A surface that mixes nonpolar patches with charged side chains poses a chemical problem: a binder must cover the former while leaving the latter a partner or access to water. This mostly helical site, on a bacterial DUF5655 domain-containing protein, presented that problem to a nanobody. All structures and outcomes described here were predicted computationally, and none was checked by experiment.

Target sequence: MGNHVEIETFIDQWPESSNGCQAVFSRLYDFLKRLSGTRIEFHARPGITYSLRGVPQNDSHYPLFVMIDVIDDQPRWLSVCFYEQLVNDAEGRGDTVPGGLLGEDGLCFDVESEDEELIHYLMQLIAEACEAVGE

Starting nanobody: EVQLVESGGGLVQPGGSLRLSCAASGFTFSDYFMAWFRQAPGKEREFVAESLIPKNVNYGASVVGRFTMSRDDSKNTVYLQMNSLRAEDTAVYYCAAIWIPSSGGDYDYWGQGTLVTVSS

In silico complex, binder last:
Amino acid sequence: MGNHVEIETFIDQWPESSNGCQAVFSRLYDFLKRLSGTRIEFHARPGITYSLRGVPQNDSHYPLFVMIDVIDDQPRWLSVCFYEQLVNDAEGRGDTVPGGLLGEDGLCFDVESEDEELIHYLMQLIAEACEAVGE
Amino acid sequence: EVQLVESGGGLVQPGGSLRLSCAASGFTFSDYFMAWFRQAPGKEREFVAESLIPKNVNYGASVVGRFTMSRDDSKNTVYLQMNSLRAEDTAVYYCAAIWIPSSGGDYDYWGQGTLVTVSS
Repeated sequence: MGNHVEIETFIDQWPESSNGCQAVFSRLYDFLKRLSGTRIEFHARPGITYSLRGVPQNDSHYPLFVMIDVIDDQPRWLSVCFYEQLVNDAEGRGDTVPGGLLGEDGLCFDVESEDEELIHYLMQLIAEACEAVGE
Repeated sequence: EVQLVESGGGLVQPGGSLRLSCAASGFTFSDYFMAWFRQAPGKEREFVAESLIPKNVNYGASVVGRFTMSRDDSKNTVYLQMNSLRAEDTAVYYCAAIWIPSSGGDYDYWGQGTLVTVSS
């Protein structure tokens, strides 16, 4: 329970911005909460990044299936990262970031607005990654 | 034109089983998250099951362990296998589809419903 309270407080204290990233973060958090067989972790580096992670509840080769980083710029924006082996980026919309996912290469997506089509695409990738990482 | 068409409803005795089907058309089926809801007379619509991914199905507390939802993307169809039926399962059952899931019961498309009556 404490983890969810921390995340909800973080969302509530989000600096005012017109880009809609608070709403996107909240919507992705709500989506993660609905994925069974998983756990949510939150890792804060105030002033730098805040990392929301979808983690398999049982042992897995991968330490997480998705990492949603809040980049603490003005305004804040999101970097949503996957291990390439867990998803099929069929539309080629992501960028490989060397060392971008817990020291390994990450396939990452920049979210700078409340782009409904991108949110949909990311939710599909999150669901795919969750299945691929699962038991 | 988007259509969700439920079938398989009917009259069944307590303890019996039914399998509902929902045929979908007019949208790319694999892009949508699918759900089942039900509504008994005089009551609010109740969440039954949702499939966010094929192996990750969330169930309502009143049906968990008795109902199984599945989907067959090759047939653009979702199913609800209902076992150990009880009188309180009597309702119109609705199939629903949503492009971006939300926390509420607000879905983009709804079927017309199929009536299930559990009665001795």

Numbering runs sequentially along each chain, not by an antibody scheme. At the start, binder F33, L52 and P101 gathered around target F31, and binder E50 formed a salt bridge with target R34. Binder D31, W99 and I100 met target H120. Each trial was compared with the parent, meaning the best design up to that point.

## Trial 1: Positions 52, 99 and 101

L52->I/W99->S/P101->F ranked far worse than the parent. The original side chains had touched target F31, R34, L35, E116, E117 and H120, but the variant could not be placed reliably. Its contacts were therefore unknown, and no single replacement could be blamed.

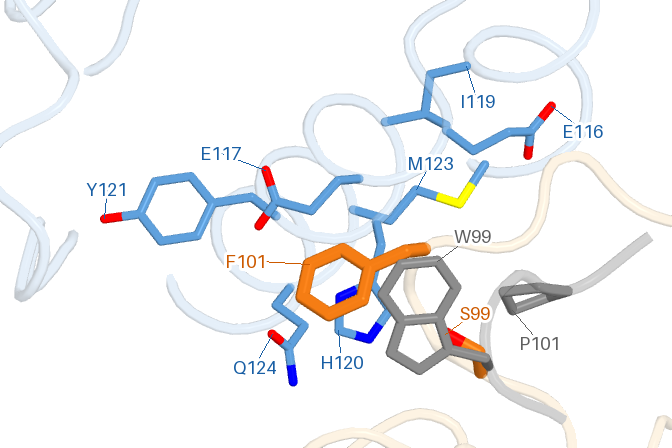
P101->F and W99->S laid onto the parent's pose near target E116, H120 and M123, with old side chains gray, new ones orange and target residues blue. Throughout, dashed lines are the polar contacts of just the one model drawn; the text counts only contacts that most of the models share.

## Trial 2: Position 99

With W99->S alone, computed binding went down. Tryptophan had lain against target E116, E117 and H120 and hydrogen bonded to H120, whereas serine offered only a backbone hydrogen bond to that histidine. New contacts elsewhere, including binder P101 against target M123, apparently could not make up for the broad indole ring.

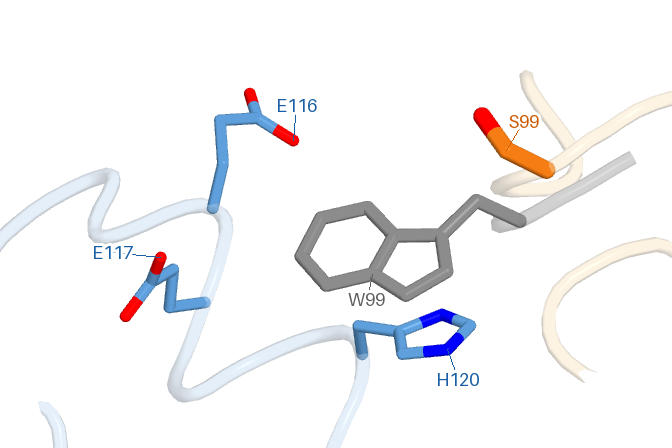
W99->S beside target E116, E117 and H120.

## Trial 3: Positions 53, 102 and 103

I53->T/S102->G/S103->R was predicted to be tolerated, without gain, and the parent stayed. Binder T53 lost contact with target C130 but hydrogen bonded to E131. Binder G102 kept the backbone bond to target R34, and binder R103 formed a salt bridge with target D30. These new polar pairs may only have repaid the cost of displacing water.

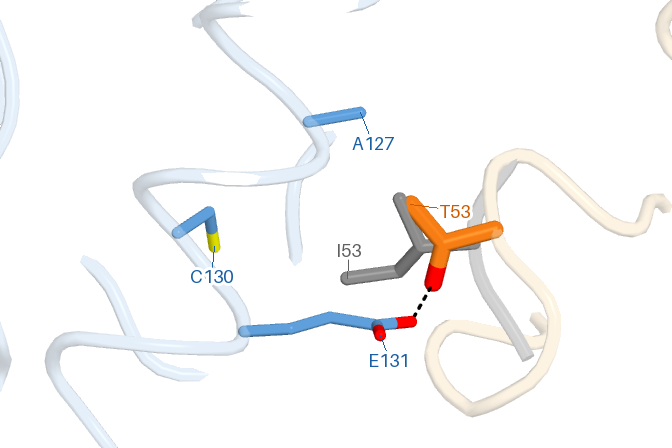
I53->T beside target A127, C130 and E131.

## Trial 4: Position 100

I100->L ranked better and was carried forward. Leucine kept isoleucine's contacts with target E116, H120 and M123 and also reached R27 and I119. Moving the branch one carbon away from the backbone probably let the same nonpolar volume fit the helices more closely. Nearby, binder P101 gained contact with target M123, although binder S102 lost its bond to target R34.

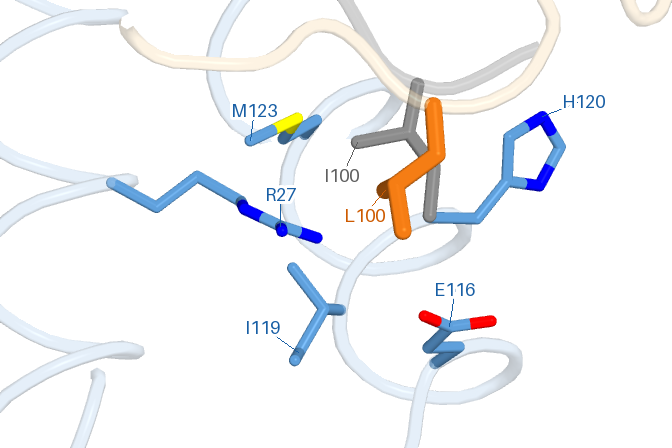
I100->L among target R27, E116, I119, H120 and M123.

## Trial 5: Positions 50 and 101

Computed binding fell steeply with E50->P/P101->V, and no dependable pose emerged. Proline removed the charge that had paired with target R34 and may have distorted the binder's strand. Valine replaced a rigid ring that had rested on target F31 and M123. Either could have caused the loss.

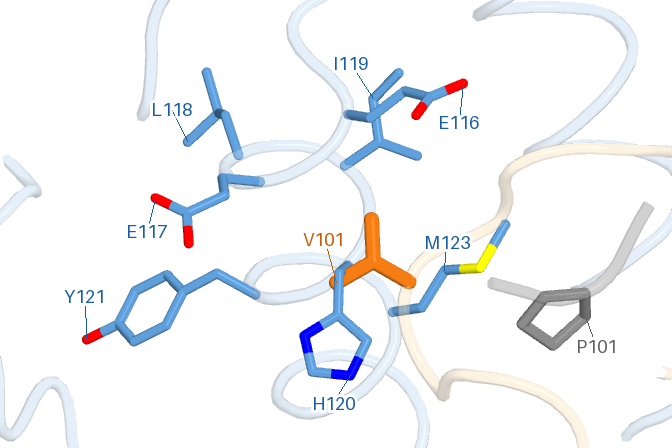
P101->V laid onto the parent's pose near target I119, H120 and M123.

## Trial 6: Position 107

Y107->S ranked lower. Tyrosine had only grazed target R34, and serine made no lasting contact, while one backbone hydrogen bond was gained and another lost elsewhere. These contacts did not explain the result; perhaps the ring supported the binder's CDR3 loop.

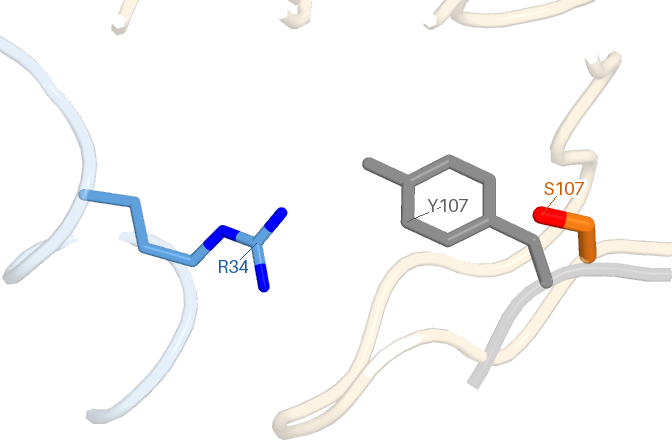
Y107->S near target R34.

## Trial 7: Positions 55 and 101

K55->R/P101->Y was predicted to be severely damaging. Binder K55 had touched target E131, and binder P101 had met target F31 and M123, but the variant's placement was uncertain. A bulky tyrosine might have crowded that patch or altered the loop, though this trial did not separate the replacements.

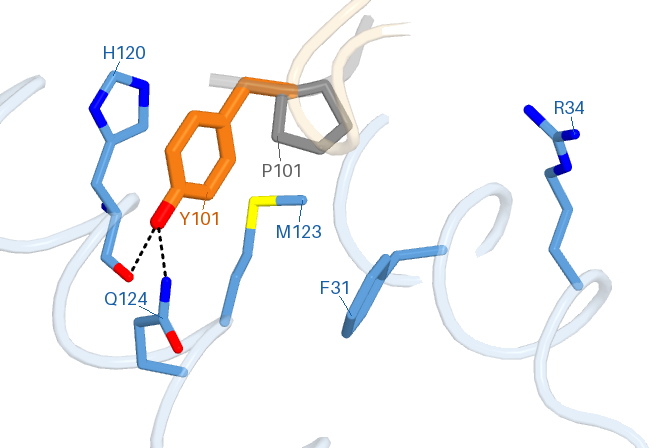
P101->Y with target F31, R34, H120 and M123.

## Trial 8: Positions 53 and 57

I53->G/V57->T was expected to enhance affinity, and both replacements entered the parent. Glycine gave up isoleucine's contacts with target A127 and E131, while threonine, like valine, only brushed target S36. Binder S102 regained its backbone bond to target R34, but hydrogen bonds from binder W99 and S103 were lost. The contacts left the gain unexplained, although glycine's flexibility may have relaxed CDR2.

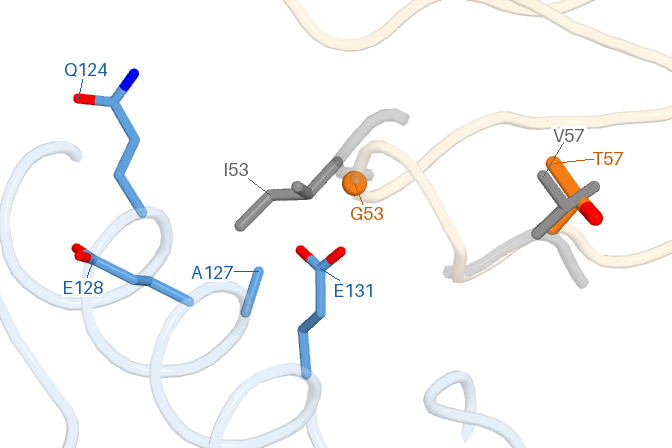
I53->G/V57->T with target Q124, A127, E128 and E131.

## Trial 9: Position 55

K55->R left computed binding essentially unchanged and was not kept. Lysine already touched target E131 and paired with E135. Arginine added hydrogen bonds and a salt bridge to target E131, so a richer polar network did not ensure a better rank. This tolerance also pointed toward P101->Y as the trouble in trial 7, albeit in a different parent.

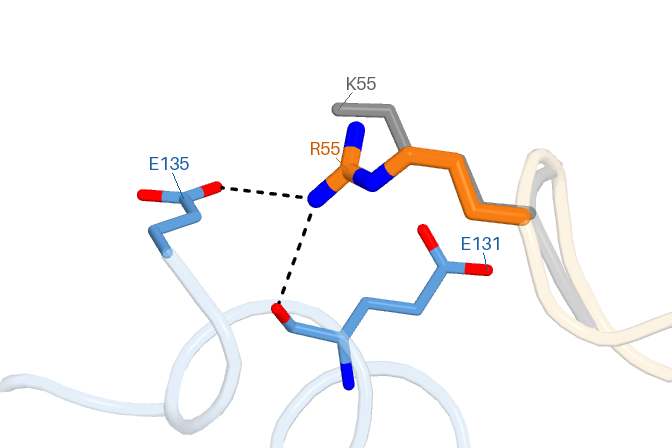
K55->R beside target E131 and E135.

## Trial 10: Position 30

S30->T ranked about level with the parent, which was retained. Both residues hydrogen bonded to target Q124 through their backbone, which probably explains why an extra methyl group mattered little.

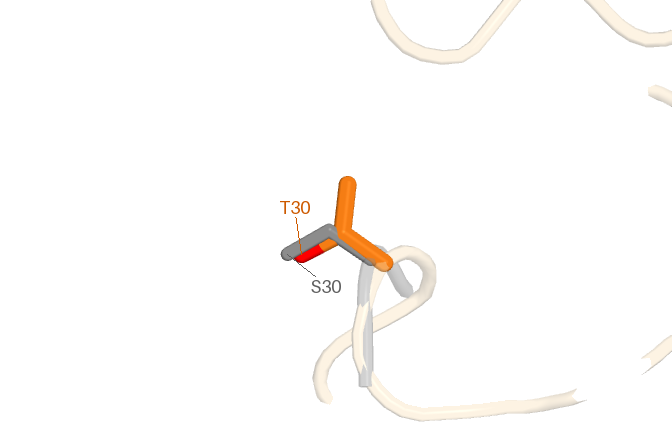
S30->T, with no target residue close enough to be drawn.

## Trial 11: Positions 54, 100 and 102

P54->N/L100->A/S102->P ranked far lower. Alanine still touched target H120 and made a backbone bond to R27, but lost leucine's packing against R27, E116, I119 and M123. Binder P102 lost the backbone bond to target R34, and binder N54 exchanged packing on target E131 for a backbone bond. Reduced nonpolar coverage was a plausible cause, though moving prolines could also have reshaped both loops.

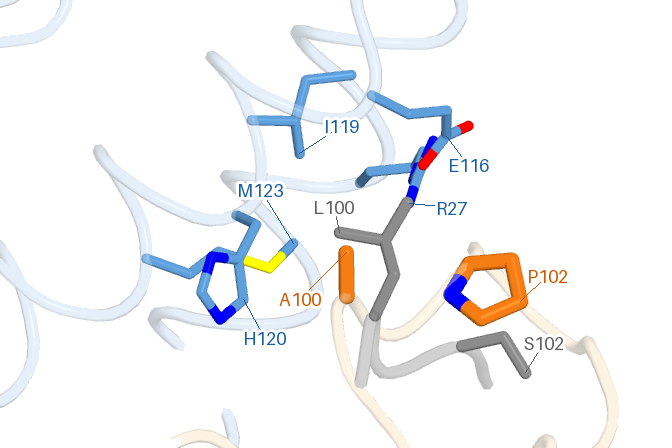
L100->A and S102->P with target R27, E116, I119, H120 and M123.

## Trial 12: Position 33

F33->L by itself sent computed binding sharply down. Phenylalanine had rested against target F31, which leucine scarcely reached, and binder L52 lost its contact with that ring too. Hydrophobicity alone seemed insufficient: the size and flat face of the aromatic side chain probably held this cluster together.

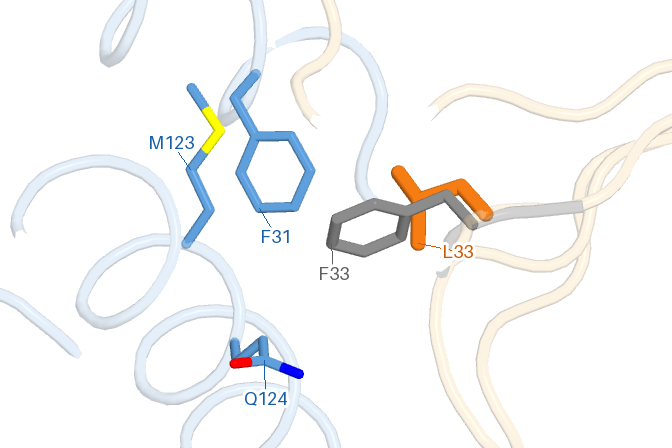
F33->L beside target F31, M123 and Q124.

## Trial 13: Positions 33, 50 and 52

F33->M/E50->D/L52->Q was expected to reduce affinity greatly, and yielded no trustworthy pose. Around target F31, it removed an aromatic partner and made a nonpolar one polar. It also shortened the acid that had reached target R34. Their separate effects remained unknown.

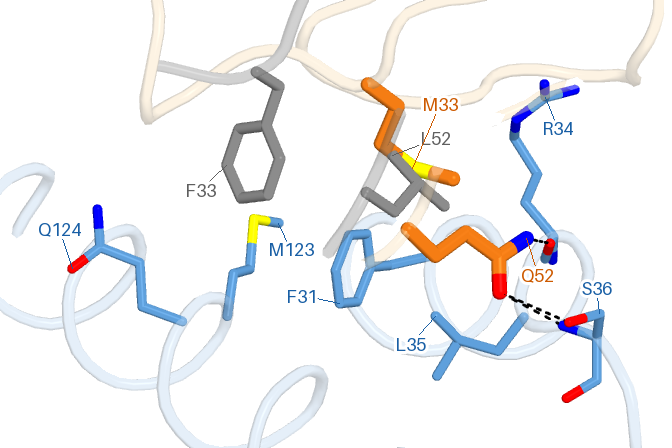
L52->Q and F33->M with target F31, R34, L35 and M123.

## Trial 14: Positions 30, 55 and 56

Computed binding went up with S30->T/K55->R/N56->L, which became the parent. Binder N56 had touched target L35 and hydrogen bonded to S36. Leucine instead lay against target A127, C130 and E131, the patch originally covered by binder I53. Binder T30 kept the backbone bond to target Q124, and binder R55 kept the salt bridge to target E135. Since those two replacements had each been neutral alone, leucine's new packing was the likeliest source of the gain, although a joint effect was possible.

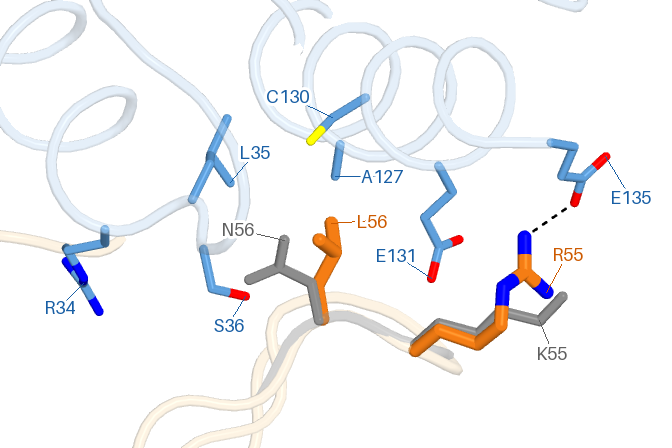
N56->L and K55->R with target L35, S36, A127, C130, E131 and E135.

## Trial 15: Positions 54 and 58

P54->E/N58->W ranked much worse. Tryptophan leaned on target R34 and L35 but gave up asparagine's hydrogen bond to the R34 backbone. Glutamate lost proline's contact with target E131, possibly through charge repulsion. Binder T30, D31 and L52 also lost contacts, suggesting a wider shift of the interface.

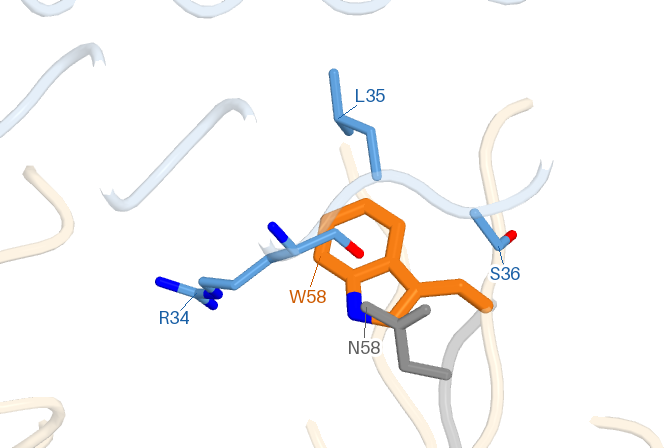
N58->W beside target R34, L35 and S36.

## Trial 16: Positions 99 and 100

W99->K/L100->T was predicted to be damaging. Lysine stayed against target H120 but lost tryptophan's contacts with E116 and E117, forming no salt bridge with either. Threonine retained target I119 and H120 but no longer reached R27, E116 or M123, and binder D31 let go of target H120. Despite its acids, this patch appeared to prefer broad packing to these polar side chains.

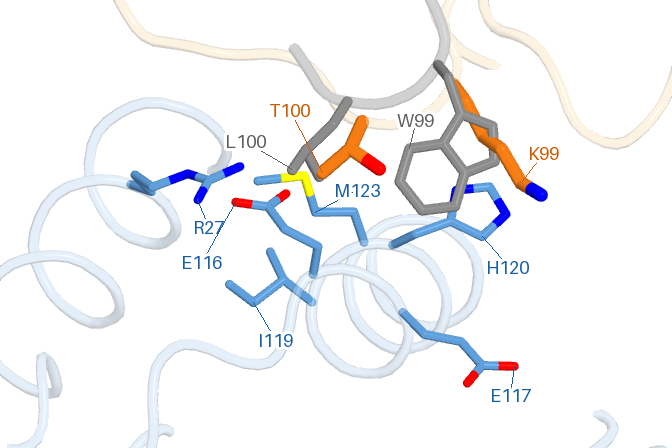
W99->K/L100->T with target R27, E116, E117, I119, H120 and M123.

## What the predictions favored

The best design came from trial 14 and ranked far better than the start. It carried S30->T/I53->G/K55->R/N56->L/V57->T/I100->L.

Final sequence: EVQLVESGGGLVQPGGSLRLSCAASGFTFTDYFMAWFRQAPGKEREFVAESLGPRLTNYGASVVGRFTMSRDDSKNTVYLQMNSLRAEDTAVYYCAAIWLPSSGGDYDYWGQGTLVTVSS

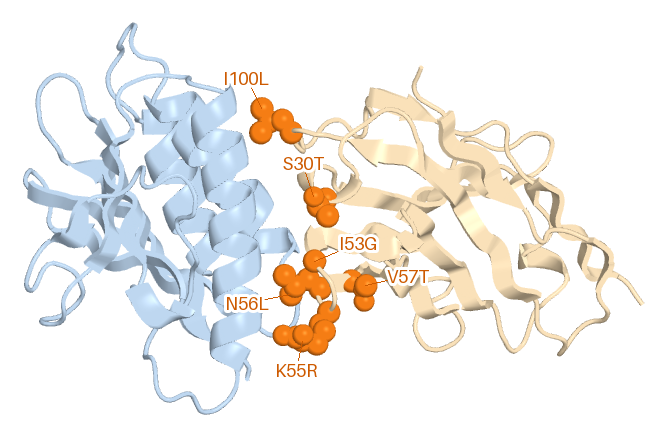
The whole final complex, with the target pale blue, the binder pale orange and side chains that differ from the start as orange spheres.

The predictions favored closely fitted nonpolar side chains. The clearest evidence supported an aromatic ring at binder position 33 against target F31, tryptophan at binder 99 across target E116, E117 and H120, and leucine at binder 100 reaching target R27, I119 and M123. Leucine at binder 56, over target A127 and C130, and the binder's G53/T57 pair were favored in combination with or alongside one another's trial partners, never as lone replacements.

Around this core, the best design kept binder E50 and N58 as partners for target R34, a positive residue at binder 55 near target E135, and binder D31 on target H120. It also kept binder L52 and P101 against target F31. Every variant that altered binder 50, 52 or 101 ranked far worse, though always with other replacements present.

The predictions argued against shrinking binder F33, W99 or Y107, and against combinations that trimmed L100 or replaced the binder's prolines at 54 and 101. Extra salt bridges were tolerated but brought no computed gain, so shape and coverage appeared to be the more useful things to refine.